Engineer: The target is a GNAT family acetyltransferase from Methylophilaceae, possibly one domain of it: MTVQRTKLIIHTLAMHDPLWPACCHIRQRVFIEEQHVPVSLEWDETDETALHLLASRDGQAVACARVVPEGYIGRMAVLPEWRRQGVGEALLLQAIQTCRQFDVTHARLSAQMHAIGFYQQAGFEVCSEPYLDANILHVDMQLELV

The starting design is a 67-residue minibinder: SAEAAEKERRLEAFRRKQKEEAGLTEAEYQELKRKYADVIDDDSLTLRELQFRFYIALQLFLRELAQ

Here is the predicted structure of the unmutated complex.
């Protein structure tokens, strides 16, 4: 007998949506609590003008991302208990598709060094030297959109 | 002006593409535009800002239809 998987549902929302607090909760847990990003660096004005993606499974918010209509993807976070289950991959594909909706030539992001392989599997290429952001090593990556 | 006409043309093209990709009927598309007119019809905004507002309005509308 095959165990049936529940669907991952991804919502697109602006700041102040009733679901926006769920994005905040995920970012609080992953970036502030787990990664120790300073609160003053986690929350910025870009949230007001960005598209926010919220992934849910089994009635629970499990992951989020942020897409600036000019093609920048950021704030990719999956709750620890939901990692390595395809959630991040599905969310990234939706973020890329969101960028395509706005006719930008490239999707762009800043990747933590340990995550480069994850983005490379989706076709992103490293396009900078390493640098520190919030005391974590990063590189810039980009993907040409068709 | 020619610039304003081009902006309006590009905005409608974007909106129609979104309608088709979402599978909305013409009636649903017109209802979406009417329901969110105060948010999506603002001549002082840039094309990118209007595209953003329409895209969010569409996502809210689709979520409402699914209920």
């Amino acid at each position: 007998m095959t165990v049936q998987r529940t669907k991952l549902i991804i919502h697109t929302l602006a700041m102040h949506d009733p679901l926006w607090p769920a994005c905040c909760h995920i970012r609080q847990r992953v970036f502030i609590e787990e990664q120790h990003v300073p609160v003053s660096l986690e929350w910025d004005e870009t949230d007001e003008t960005a598209l926010h993606l919220l992934a849910s499974r089994d009635g629970q918010a499990v992951a989020c991302a942020r897409v600036v209509p000019e093609g920048y993807i950021g704030r990719m976070a999956v709750l620890p208990e939901w990692r390595r289950q395809g959630v991040g991959e599905a969310l990234l594909l939706q973020a890329i598709q969101t960028c395509r909706q706005f006719d930008v030539t490239h999707a762009r992001l800043s990747a933590q060094m340990h995550a480069i392989g994850f983005y490379q599997q989706a076709g992103f290429e490293v396009c900078s030297e390493p640098y520190l952001d919030a005391n974590i090593l990063h590189v810039d990556m980009q993907l040409e959109l068709v | 002006s020619a610039e304003a006409a081009e902006k309006e043309r590009r905005l409608e093209a974007f909106r129609r593409k979104q309608k088709e990709e979402a599978g909305l009927t013409e009636a649903e598309y017109q209802e979406l535009k009417r329901k969110y007119a105060d948010v999506i019809d603002d001549d002082s905004l840039t094309l990118r800002e209007l595209q953003f507002r329409f895209y969010i309005a569409l996502q809210l509308f689709l979520r409402e239809l699914a209920q």

Where do they meet?

Analyst: Every structure and binding outcome here is a computer prediction, not a measurement. The binder's third helix lies across target Thr12, Leu51, Pro69 and Phe102 and reaches Asp17. Its first helix meets target Gln101 and Phe102.

Engineer: In the binder's third helix, Gln51 touches target Phe102, and Phe52 rests on target Thr49, Ala50, Leu51 and Pro69. Does binding rise with Gln51 to Asp and Phe52 to Trp?

Analyst: No, predicted binding falls, and the variant has no reliable placement. Added charge or bulk may suit this largely nonpolar patch poorly.

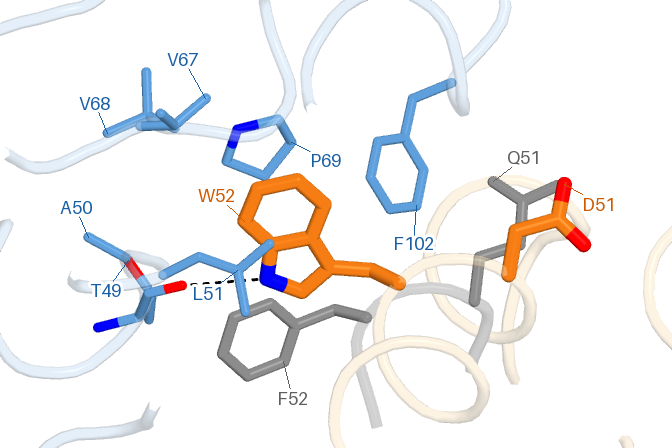
Gln51 to Asp and Phe52 to Trp near target Leu51, Pro69 and Phe102, with old side chains gray, new ones orange and target residues blue. These views use one predicted model apiece and draw its polar contacts as dashes; the text counts only contacts that most of the models share.

Engineer: First-helix Gln18 and Glu21 hydrogen-bond to target Gln101. How does Gln18 to His with Glu21 to Tyr compare with the start?

Analyst: It probably underperforms. Its position is uncertain, but rings may not reproduce those flexible polar contacts.

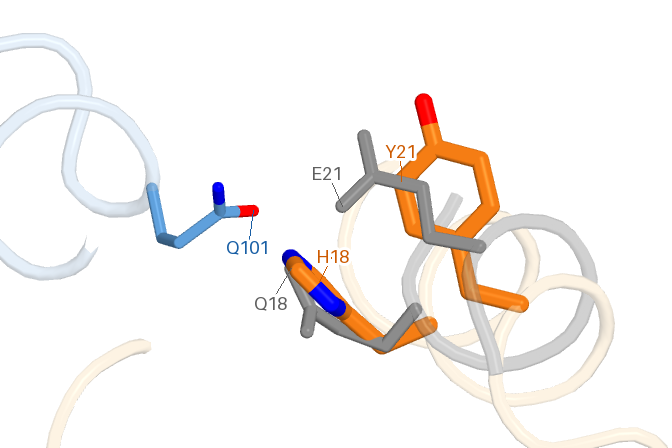
Gln18 to His and Glu21 to Tyr beside target Gln101.

Engineer: On the third helix, Arg48 meets target Pro69 and Phe102, while Ile56 meets target Leu13, Ala14 and Leu51. Does Arg48 to Tyr with Ile56 to Trp help or harm?

Analyst: It harms predicted binding greatly, leaving no clear pose. Tyrosine may lose arginine's hydrogen bond to the target's Phe102 backbone, and tryptophan may be too large.

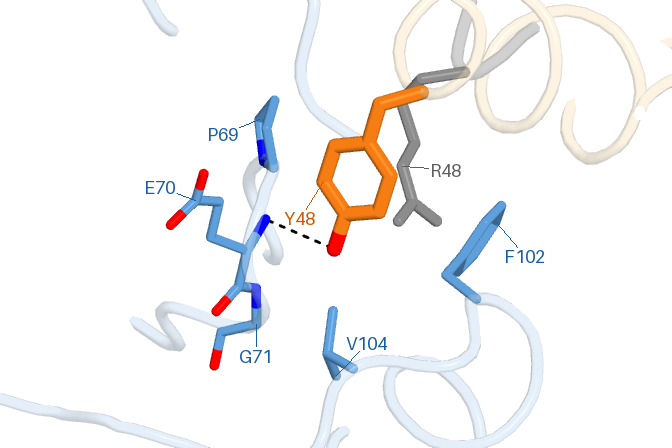
Arg48 to Tyr near target Pro69 and Phe102.

Engineer: Does binding rise with Gln51 to Phe, beside target Phe102, and Gln59 to Asn, where the third helix touches target Thr12?

Analyst: No, it is predicted to fall sharply. Without a dependable pose, contacts cannot say which change matters.

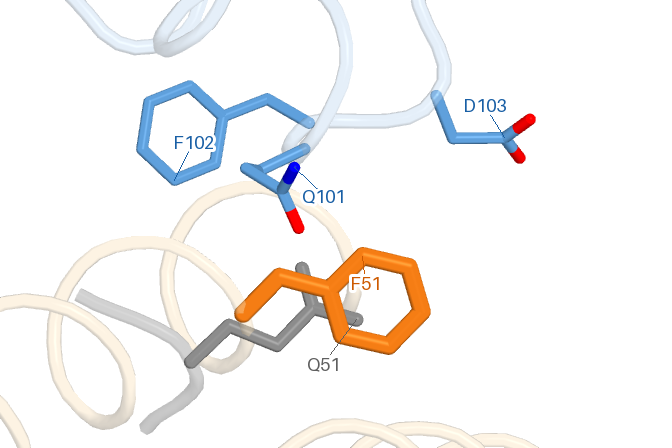
Gln51 to Phe near target Gln101 and Phe102.

Engineer: Third-helix Tyr55 lies against target Thr12, Leu51, Gln101 and Phe102. Evaluate Tyr55 to Gln, together with Arg48 to Tyr again.

Analyst: It probably underperforms the start badly, with no settled placement. Removing the central ring may leave a gap, though Tyr48 could also be responsible.

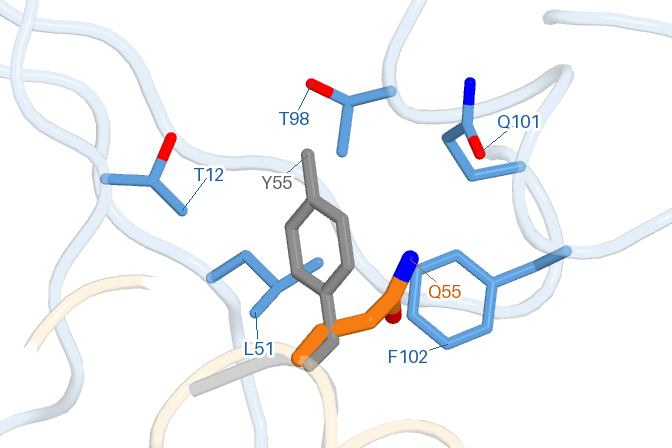
Tyr55 to Gln, overlaid on the earlier pose near target Leu51 and Phe102.

Engineer: First-helix Phe14 leans on target Phe102, as Tyr55 does. Does Phe14 to Ser with Tyr55 to Trp help or harm?

Analyst: It harms modelled binding severely, and the pose is unresolved. Removing one ring and enlarging another may spoil the fit around target Phe102.

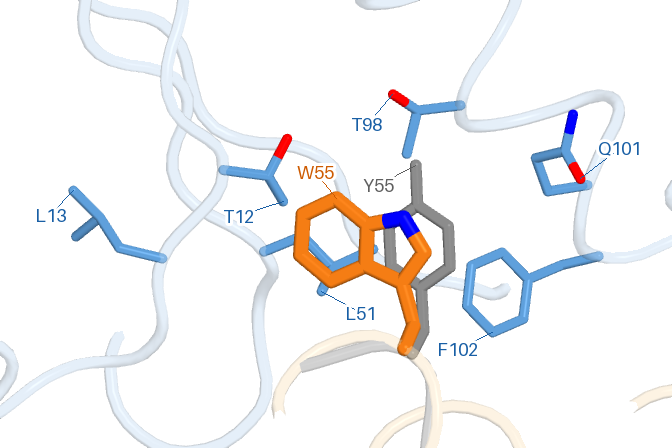
Tyr55 to Trp, overlaid on the earlier pose near target Thr12, Leu51 and Phe102.

Engineer: Third-helix Glu49 has no steady partner, and Gln59 touches target Thr12. Does binding rise with Glu49 to Gln and Gln59 to Asn?

Analyst: Yes, predicted binding rises, and this variant becomes the current lead. Asn59 still touches target Thr12 and Gln49 has no steady partner, so contacts don't explain it. Removing a negative charge may ease repulsion from target Glu48. Asn59 being tolerated here also casts suspicion on its earlier companion, Phe51.

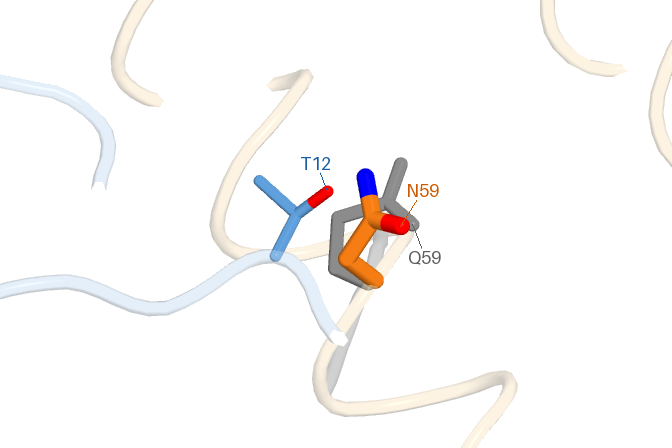
Gln59 to Asn beside target Thr12.

Engineer: Against that lead, evaluate Phe14 to Tyr, at target Phe102, with Asn59 to Thr, at target Thr12.

Analyst: It probably does far worse, and no trustworthy pose emerges. The tyrosine hydroxyl may be hard to bury, or branched threonine may strain the helix.

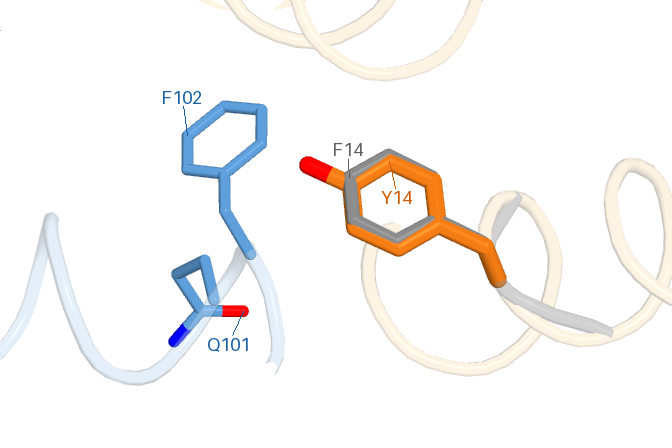
Phe14 to Tyr, overlaid on the earlier pose near target Gln101 and Phe102.

Engineer: Late in the third helix, Leu60 grazes target Asp17. Arg63 forms a salt bridge with that aspartate and touches target His11 and Leu19. Does Leu60 to Met with Arg63 to Lys help or harm?

Analyst: It harms predicted binding greatly, leaving the placement uncertain. Lysine keeps the charge, so arginine's reach and shape may matter, unless methionine is the cause.

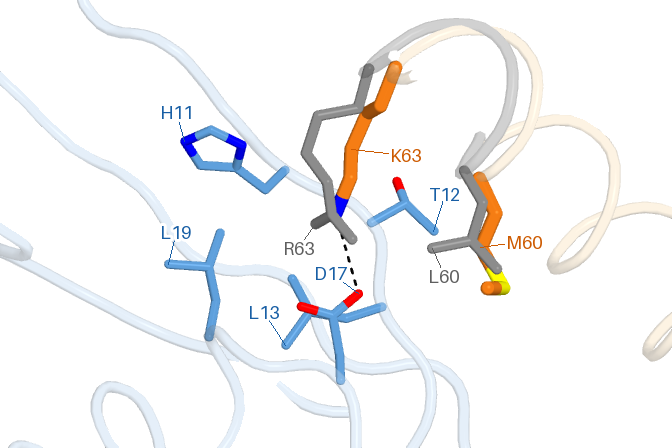
Leu60 to Met and Arg63 to Lys near target His11, Asp17 and Leu19.

Engineer: First-helix Glu20 has no steady partner, while Glu21 hydrogen-bonds to target Gln101. Does binding rise with Glu20 to Arg and Glu21 to Lys?

Analyst: No, computed binding falls, although Lys21 keeps the hydrogen bond. Binder Phe52 gains target Val68 and Phe102 but loses Thr49, and binder Tyr55 loses target Thr12. The charge reversals may shift how the binder sits.

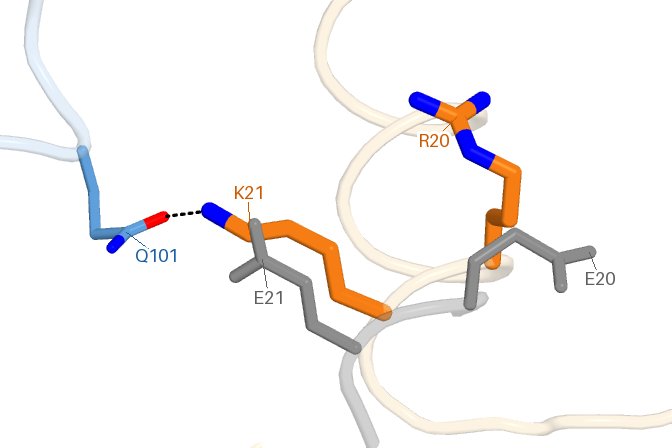
Glu20 to Arg and Glu21 to Lys near target Gln101.

Engineer: Gln18 hydrogen-bonds to target Gln101, and Arg48 to the backbone of target Pro69 and Phe102. How does Gln18 to Lys with Arg48 to Glu compare?

Analyst: It probably falls far short of the current lead, with no reliable pose. Glutamate cannot donate hydrogen bonds to backbone carbonyls, which may contribute.

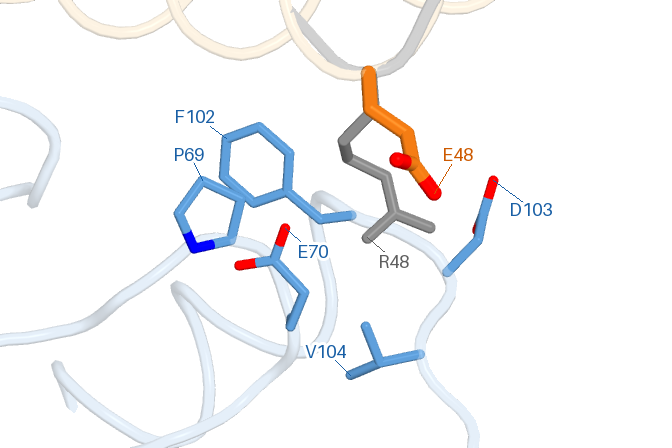
Arg48 to Glu, overlaid on the earlier pose near target Pro69 and Phe102.

Engineer: Phe52 covers target Thr49, Ala50, Leu51 and Pro69, and Asn59 meets target Thr12. Does Phe52 to Val with Asn59 to Leu help or harm?

Analyst: It does major harm to predicted binding. The new contacts are unclear, but valine may be too short for that patch, and leucine may suit the polar threonine poorly.

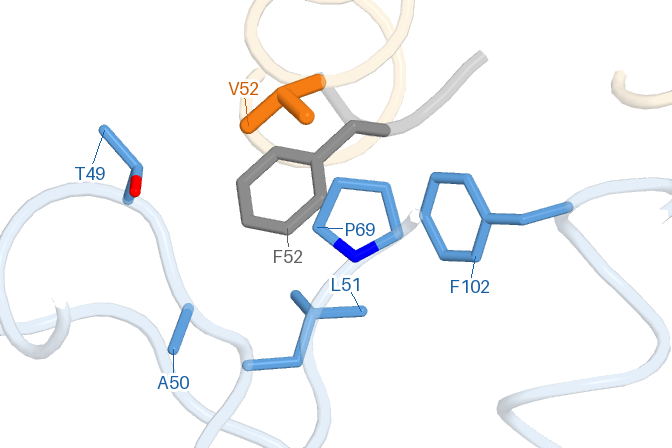
Phe52 to Val near target Ala50, Leu51 and Pro69.

Engineer: Does binding rise with Gln51 to Leu, against target Phe102, and Arg63 to Tyr, at the bridge to target Asp17?

Analyst: No, modelled binding drops steeply, without a clear pose. Losing the salt bridge is a plausible cause, though neither change is isolated.

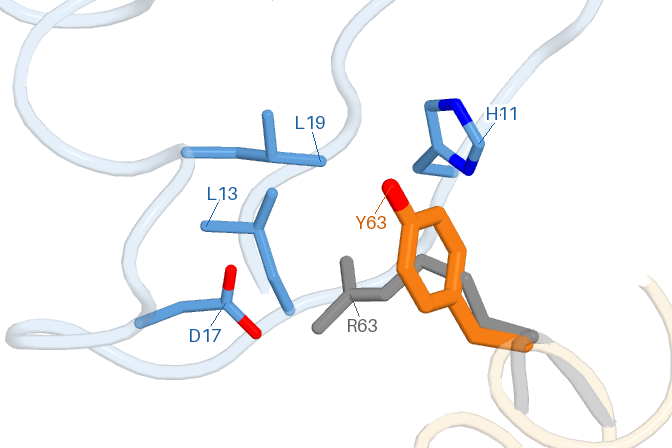
Arg63 to Tyr, overlaid on the earlier pose near target Asp17 and Leu19.

Engineer: Second-helix Ile40 has no steady partner, and Ile56 rests on target Leu13, Ala14 and Leu51. Evaluate Ile40 to Leu with Ile56 to Gly.

Analyst: It probably outperforms the current lead by a wide margin, and both changes carry forward. Leu40 has no steady partner either, and Gly56 only skims the old patch. However, binder Val39 now reaches target His16, binder Gln49 meets target Thr49, and binder Phe52 trades target Thr49 for Val67. Binder Glu21 loses its bond to target Gln101. Removing a side chain may let the helix settle closer, although Leu40 could contribute from within the binder.

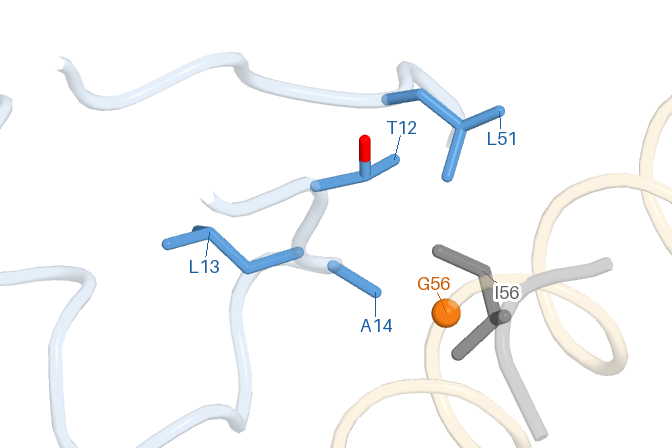
Ile56 to Gly near target Leu13, Ala14 and Leu51.

Engineer: In this lead, loop residue Leu45 brushes target Thr49, and third-helix Arg53 hydrogen-bonds to the backbone of target Glu48. Does Leu45 to Arg with Arg53 to Tyr help or harm?

Analyst: It harms predicted binding badly, and the placement becomes unreliable. Tyrosine may fail to preserve that backbone bond.

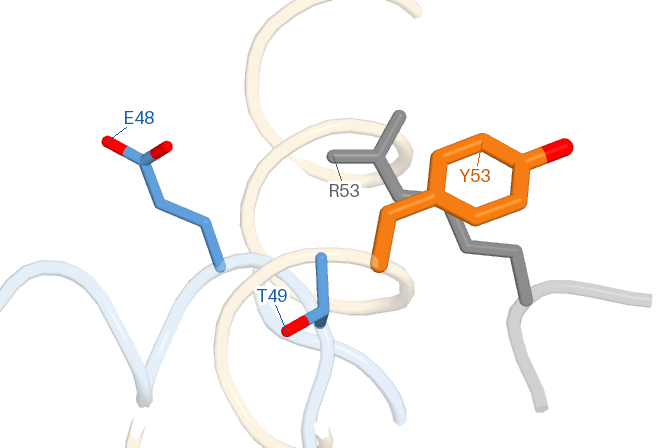
Arg53 to Tyr, overlaid on the earlier pose near target Glu48 and Thr49.

Engineer: Gln18 now only grazes target Gln101, and second-helix Glu28 has no steady partner. Does binding rise with Gln18 to Phe and Glu28 to Gln?

Analyst: No, it is expected to fall sharply, with no settled pose. Such slight contact doesn't explain the loss.

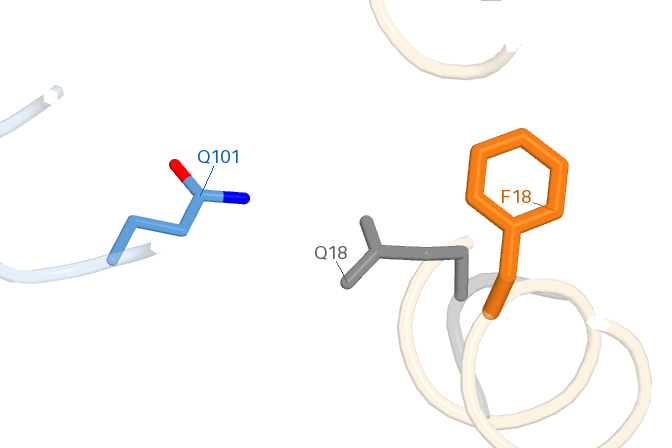
Gln18 to Phe, overlaid on the earlier pose near target Gln101.

Engineer: Neither first-helix Lys17 nor loop residue Asp43 steadily touches the target. How does Lys17 to Arg with Asp43 to Pro compare?

Analyst: It probably matches the current lead, which stays. The new residues also lack steady partners, which may be why little shifts.

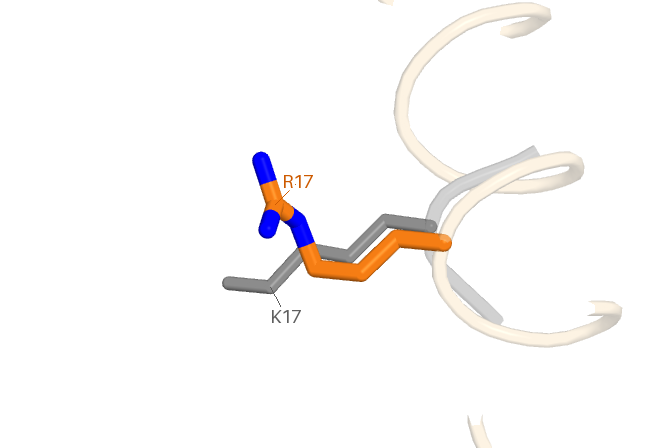
Lys17 to Arg, with no target residue close enough to draw.

Engineer: Tell me plainly whether Phe14 to Lys, at target Phe102, with Arg63 to Gln, at target Asp17 and Leu19, helps or harms.

Analyst: It harms computed binding greatly. No dependable pose remains, perhaps because an aromatic contact and a salt bridge go together.

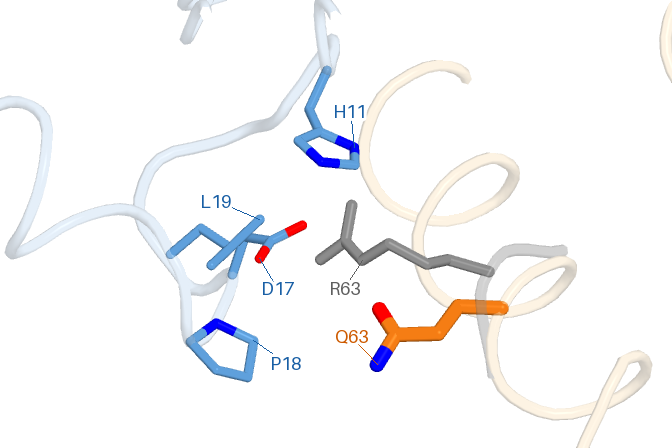
Arg63 to Gln, overlaid on the earlier pose near target Asp17 and Leu19.

Engineer: Leu45 skims target Thr49. Tyr55 covers target Thr12, Leu51 and Phe102 and hydrogen-bonds to target Gln101. Does binding rise with Leu45 to Thr and Tyr55 to His?

Analyst: No, predicted binding falls steeply, and the pose is uncertain. Histidine's smaller, more polar ring may not span those partners, though the loop change could matter too.

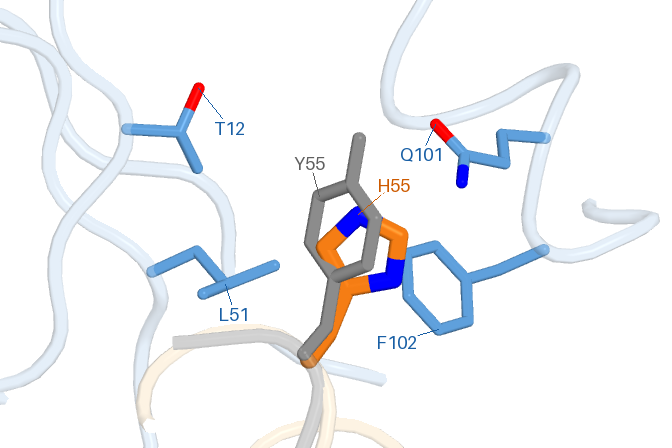
Tyr55 to His, overlaid on the earlier pose near target Thr12, Leu51, Gln101 and Phe102.

Engineer: Which design comes out best overall?

Analyst: The one carrying Ile40 to Leu, Glu49 to Gln, Ile56 to Gly and Gln59 to Asn. It has a confidently modelled interface and is predicted to bind far better than the start: SAEAAEKERRLEAFRRKQKEEAGLTEAEYQELKRKYADVLDDDSLTLRQLQFRFYGALNLFLRELAQ

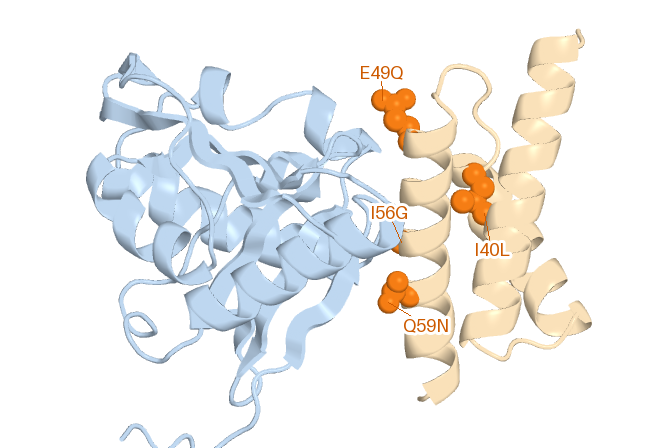
The final complex, with the target pale blue, the binder pale orange and side chains that differ from the start as orange spheres.

Engineer: What does this target want from a binder?

Analyst: The predictions favor an aromatic core, with binder Phe52 against target Leu51, Val67, Val68 and Pro69, binder Tyr55 between target Thr12 and Phe102, and binder Phe14 on target Phe102. Around it, they favor arginines: binder Arg48 and Arg53 bond to the target backbone, and Arg63 pairs with target Asp17.

The preferred design also has neutral amides at binder positions 49, 51 and 59 and glycine at 56. Nonpolar binder Val39 and Leu60 rest on the target loop from His16 to Pro18.

The predictions disfavor variants that resize the core rings, replace those arginines, add bulk at binder position 56, put rings at 18 or reverse the charges at 20 and 21. Because every variant combines changes, each preference for a single position remains an inference.